The target is a transferase from Gammaproteobacteria: MRGFVNFLIRKIKKDPDYKLDEDISLIALLEILFRRFFALLNGVFRQLLLLRKPGFWFISRGVSLLASSKLEVNGVVTIGKNVTLDAMSKNGIRLGSNITIPDNCFFRCTGVISDIGEGLIVGDNTGFGHNNFINAQGGVVIGCDVIIGPYVNILAENHNFGDSTIPIRKQGVTRKGIIIESDVWIGAGVSILDGVKIGKGTVIGAGSIVTKSIPEYSIALGNPCKVIKSRK

The starting binder is a nanobody (VHH) of 119 residues: EVQLVESGGGLVQPGRSLTLSCAASGFTVYDYKMGWYRQAPGKQRELVAAIVGDLAFYADSVKGRFTISRDNAKNSIYLQMNSLRPEDTALYYCARLGHGVYSDRVDVWGQGTQVTVSS

The site is a patch of target strands and neighbouring loops. In the starting model, binder residues Val52, Leu55 and Phe57 (CDR2) and Val101 (CDR3) cover a hydrophobic surface around target Ile121 and Val141. Binder Tyr30 (CDR1), Asp54 (CDR2) and Arg70 (framework) gather around target Glu181, while His99 and Tyr102 (CDR3) reach target Lys176 and Asn91, respectively. Numbering is sequential along each chain, with no antibody scheme applied. All structures and effects on binding here are computed predictions rather than measurements.

## Round 1: Asp54Arg

Relative to the starting sequence, Asp54Arg greatly weakens the predicted association with the target. Binder Asp54 hydrogen bonds to both the side chain and backbone of target Ser182, despite lying near the negative charge of Glu181. Arginine looks like a better charge match, but the variant cannot be placed reliably. The fit of a short hydrogen bond acceptor probably matters more than the repulsion.

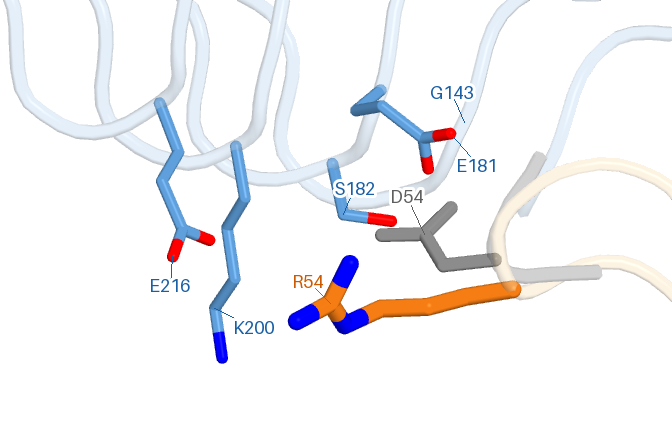
Asp54Arg near target Glu181, Ser182 and Lys200, with the old side chain in gray, the new one in orange and target residues in blue. Only one of the repeated predictions is pictured each time, with dashes for its possible hydrogen bonds; the description keeps to bonds found in a majority of the models.

## Round 2: His99Trp and Tyr102Leu

With His99Trp and Tyr102Leu, the modelled grip is tighter than before. Trp99 gives up histidine's hydrogen bond to the target Lys176 backbone and only grazes Arg175. Leu102 loses tyrosine's contact with target Arg94, but keeps Asn91 and Ile121 and adds Glu118, Gly119, Gly139 and Val141. Binder Val101 also gains a backbone-to-backbone hydrogen bond with target Lys176.

Leucine may nestle better against this glycine-rich surface, although neither swap is tested alone. The pair is carried forward as the parent sequence, meaning the best design so far.

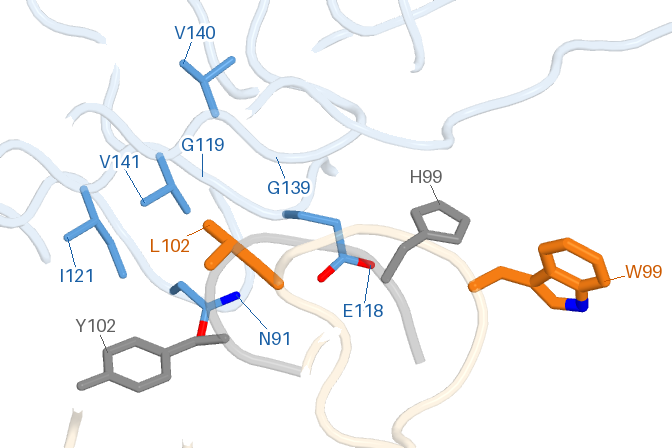
Tyr102Leu and His99Trp, with target Asn91, Glu118, Gly119, Ile121, Gly139 and Val141.

## Round 3: Tyr30Phe

The Tyr30Phe form is predicted to grip the target about as tightly as the parent. The ring still rests against target Glu181 and Lys197, but the hydrogen bond to Glu181 goes with the hydroxyl. That bond seems to add little, perhaps because water can satisfy the same groups. The parent keeps Tyr30.

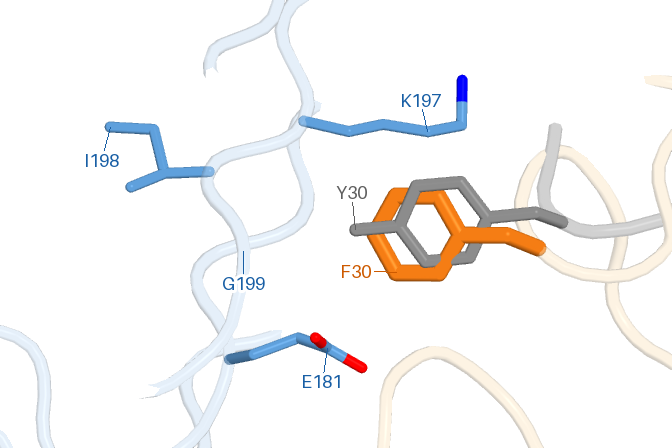
Tyr30Phe beside target Glu181 and Lys197.

## Round 4: Leu55Phe

Relative to the parent sequence, Leu55Phe weakens the computed association. Leucine touches target Val141 and Gly143, and phenylalanine extends that footprint to Ile121, Gly123 and Ile142. Meanwhile, binder Asp54 loses its close packing with target Ser182. The larger ring may be making its extra contacts at its neighbour's expense, and the swap is dropped.

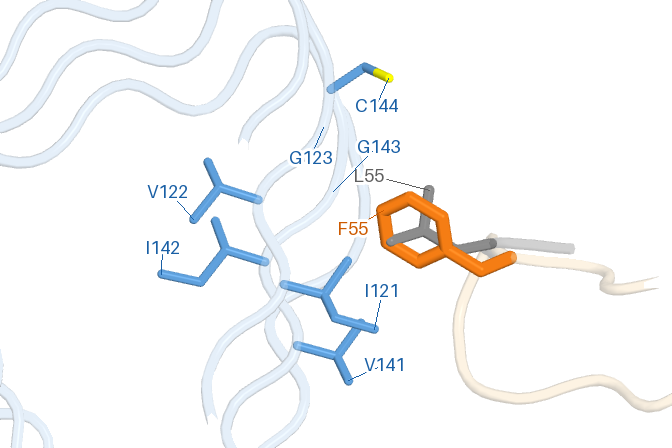
Leu55Phe with target Ile121, Gly123, Val141, Ile142 and Gly143.

## Round 5: Asp54Glu and Phe57His

The variant with Asp54Glu and Phe57His has a far looser predicted grip. No dependable binding arrangement emerges, so only the old contacts offer clues. Glutamate keeps the charge but may overshoot target Ser182, and histidine offers a more polar ring to target Ile121. Either or both could be responsible, and neither is kept.

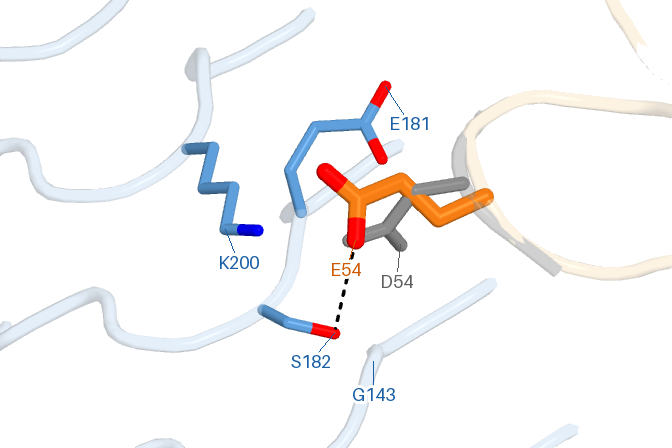
Asp54Glu near target Gly143, Glu181 and Ser182.

## Round 6: Asp54Leu

The Asp54Leu form is expected to grip the target far less tightly, and its position on the target is uncertain. Leucine branches much as aspartate does and removes the repulsion with target Glu181, but its side chain cannot hydrogen bond to Ser182. This suggests that shape alone is not enough here, and Asp54 stays.

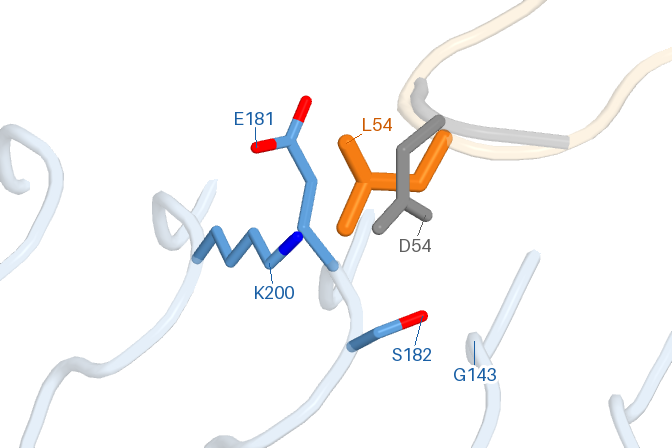
Asp54Leu laid onto the earlier design's pose, with target Glu181 and Ser182.

## Round 7: Leu55Thr

Compared with the parent, Leu55Thr strengthens the predicted association and is carried forward. Threonine stays against target Val141 but no longer reaches Gly143, and binder Val101 loses its own contact with Val141. Those losses do not explain a gain. Taken with the phenylalanine result, a reasonable guess is that a smaller, more polar residue lets this part of CDR2 settle more comfortably.

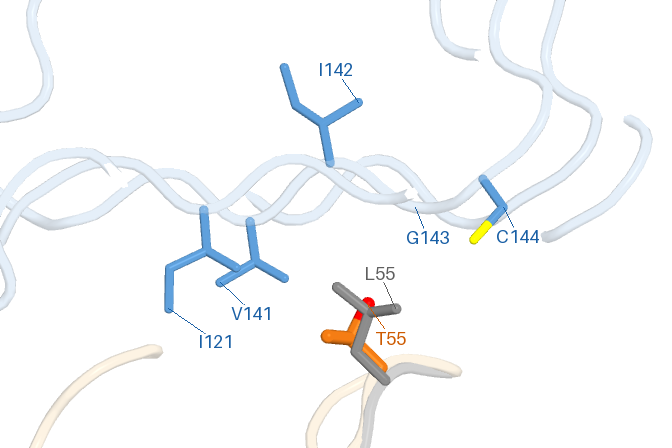
Leu55Thr with target Ile121, Val141 and Gly143.

## Round 8: Tyr30Glu and Asp54Tyr

With Tyr30Glu and Asp54Tyr, the computed grip is far looser than before, and no trustworthy pose is found. In the parent, both binder residues hydrogen bond to target Glu181, with Tyr30 also holding Lys197 and Asp54 holding Ser182. Glu30 would put another negative charge near Glu181, while Tyr54 may be too bulky for that target loop. The two effects cannot be separated, and the parent stands.

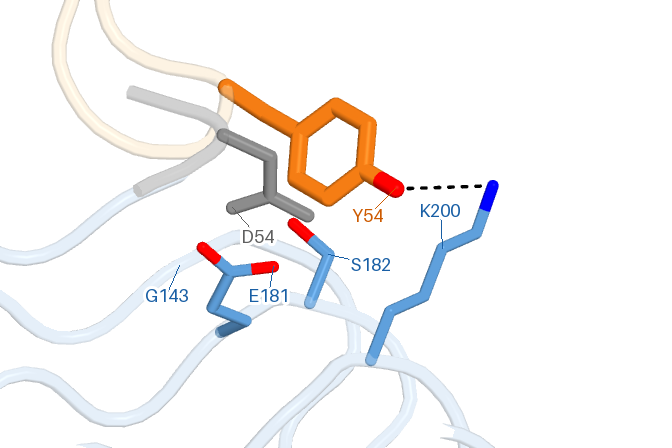
Asp54Tyr beside target Glu181, Ser182 and Lys200.

## Round 9: Tyr30Lys and Leu102Phe

The binder carrying Tyr30Lys and Leu102Phe is predicted to hold the target much less tightly, so both swaps are discarded. Its placement is too uncertain to read new contacts. Lys30 would replace a ring lying against target Lys197 with a like charge, and Phe102 might crowd the surface around target Gly119 and Gly139. However, the starting design accommodates tyrosine at 102, so ring size alone is a doubtful explanation.

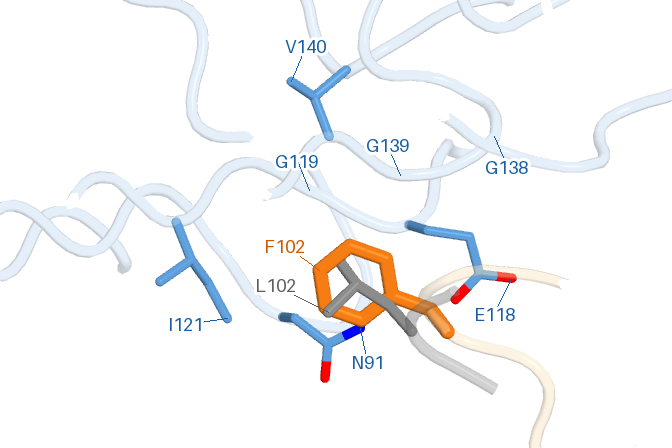
Leu102Phe among target Asn91, Glu118, Gly119, Ile121 and Gly139.

## Round 10: Gly100Leu

Against the parent sequence, Gly100Leu weakens the modelled association. This CDR3 glycine only brushes target Arg175 and Lys176, whereas leucine makes solid contact with Lys176. Next door, binder Val101 gains target Val141 but loses Gly139. The added side chain may push the loop out of a shape that glycine permits, and Gly100 is retained.

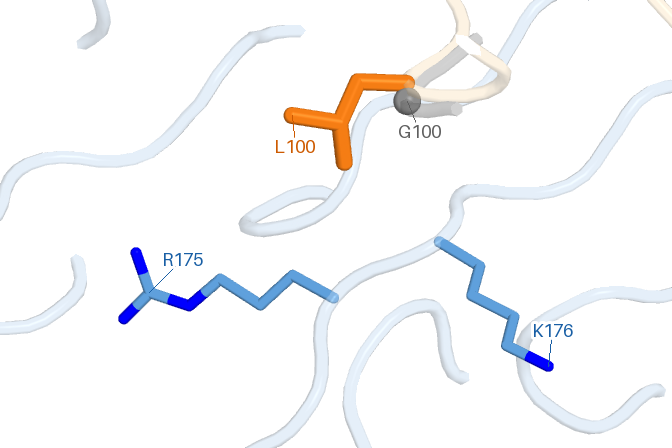
Gly100Leu next to target Arg175 and Lys176.

## Round 11: Gly53Ala and Asp54Gly

The predicted grip of the variant with Gly53Ala and Asp54Gly is far looser, with no well-defined pose. Binder Gly53 lies lightly against target Ile179 and Glu181, where there may be little room for a methyl group. Gly54 has no side chain to offer target Ser182. That loss fits the earlier results at 54, although alanine could contribute too. The parent is unchanged.

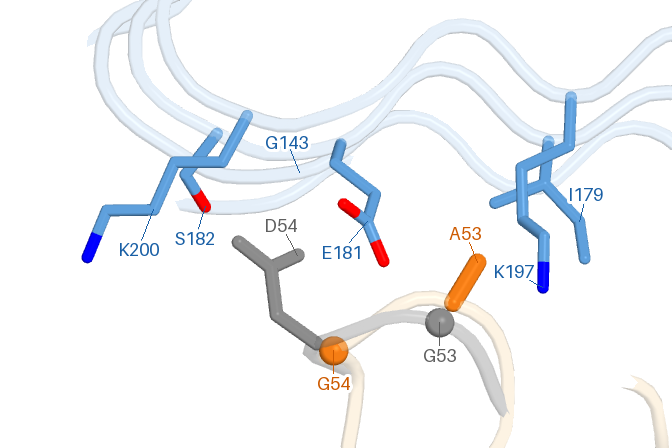
Asp54Gly and Gly53Ala laid onto the earlier design's pose, with target Ile179, Glu181 and Ser182.

## Round 12: Asp54Glu and Trp99Ser

The form with Asp54Glu and Trp99Ser is computed to grip far less tightly and is set aside. This time the new contacts can be read. Glu54 still hydrogen bonds to the target Ser182 side chain, but loses the bond to its backbone and the packing against it, while remaining near the like charge of Glu181. Binder Tyr30 also stops packing against Glu181.

In the current parent, Trp99 leans on target Lys176, whereas Ser99 hardly reaches it or Arg175. Both parts of the interface lose contact, so neither swap can take all the blame.

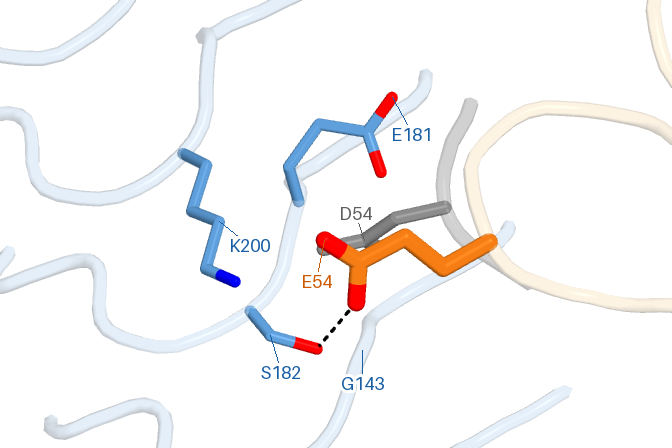
Asp54Glu with target Glu181, Ser182 and Lys200.

## Round 13: Phe57Met

Phe57Met leaves the predicted association essentially unaltered. Methionine lies against target Ile121 just as phenylalanine does, which suggests that hydrophobic cover is enough here without an aromatic ring. With no clear gain, the parent keeps Phe57.

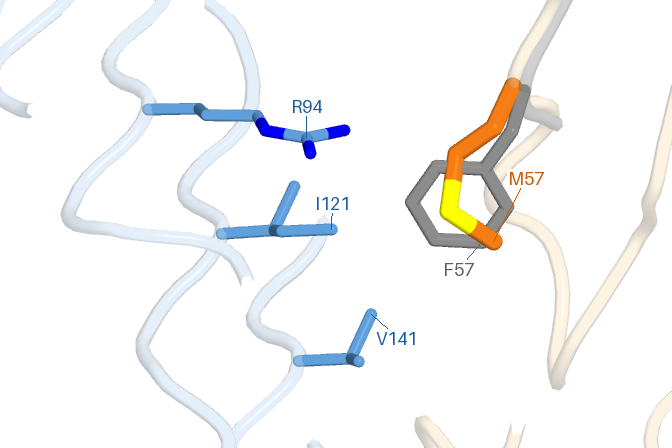
Phe57Met with target Arg94, Ile121 and Val141.

## Round 14: Trp99Tyr

The Trp99Tyr variant's modelled grip is tighter than before, and it becomes the parent sequence. Where tryptophan rests only on target Lys176, tyrosine lies against both Arg175 and Lys176 and hydrogen bonds to the Lys176 backbone. It appears to combine the kind of bond that His99 makes in the starting design with a ring suited to lying along long basic side chains.

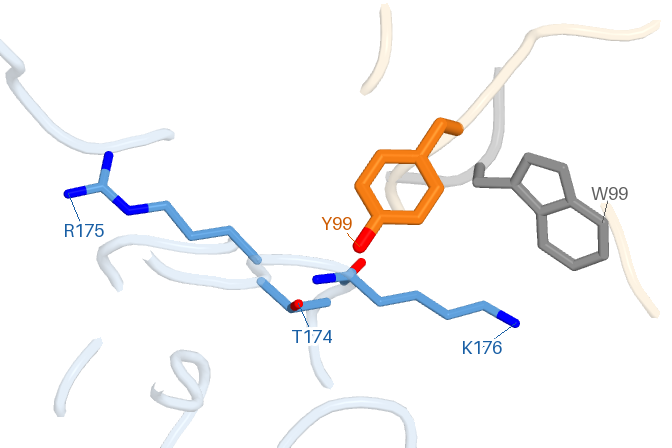
Trp99Tyr beside target Thr174, Arg175 and Lys176.

## Round 15: Val52Tyr

The Val52Tyr form is expected to grip the target far less tightly, and it has no reliable placement. In the parent, binder Val52 fits against target Val141 and Ile179, two hydrophobic strand residues. Tyrosine is probably too large for that space and could bury an unpaired hydroxyl. Val52 stays.

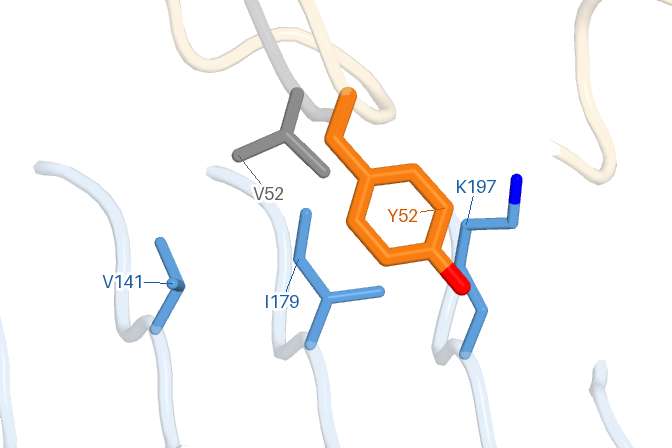
Val52Tyr with target Val141, Ile179 and Lys197.

## Round 16: Tyr30Ile

Relative to the parent, Tyr30Ile weakens the predicted association and is not kept. Its backbone still hydrogen bonds to target Lys197, but the packing against Glu181 and Lys197 is gone, as is the hydrogen bond to Glu181. Binder Arg70 regains a salt bridge to Glu181 without making up the difference. Since phenylalanine is tolerated in round 3, the ring is the likelier important loss.

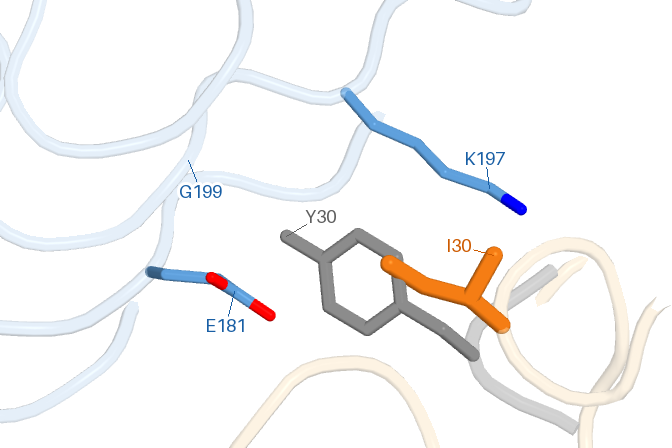
Tyr30Ile near target Glu181, Lys197 and Gly199.

## What this target wants

The best design overall carries Leu55Thr, His99Tyr and Tyr102Leu, and is predicted to bind far better than the start, with a confidently modelled interface.

Its sequence is: EVQLVESGGGLVQPGRSLTLSCAASGFTVYDYKMGWYRQAPGKQRELVAAIVGDTAFYADSVKGRFTISRDNAKNSIYLQMNSLRPEDTALYYCARLGYGVLSDRVDVWGQGTQVTVSS

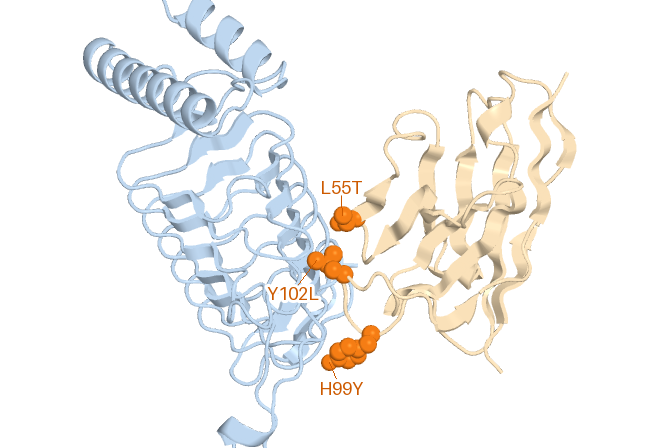
The whole final complex, with the target in pale blue, the binder in pale orange and the side chains that differ from the start as orange spheres.

At the polar edge, the predictions favor aspartate at binder position 54, hydrogen bonded to target Ser182. Every variant replacing it fares far worse, although only arginine and leucine are tested alone. They also favor an aromatic ring at binder position 30, either tyrosine or phenylalanine, against target Glu181 and Lys197.

Over target Ile121, Val141 and Ile179, the preferred binder has a compact valine at 52, a small threonine at 55 and a hydrophobic phenylalanine or methionine at 57. In CDR3, the favored combination is Tyr99 against target Arg175 and Lys176, glycine at 100, and Leu102 on the surface around target Gly119 and Gly139, though leucine's benefit is seen only in a paired swap. Binder Val101 adds packing and a backbone bond to target Lys176, but is never varied.

The predictions argue against large rings at binder positions 52 and 55, a bulky residue at 100, and trading Asp54 away to relieve its apparent charge clash. Extra contact is also an unreliable guide: Phe55 and Leu100 each touch more of the target, yet both alter a neighbour's contacts and are predicted to bind less well.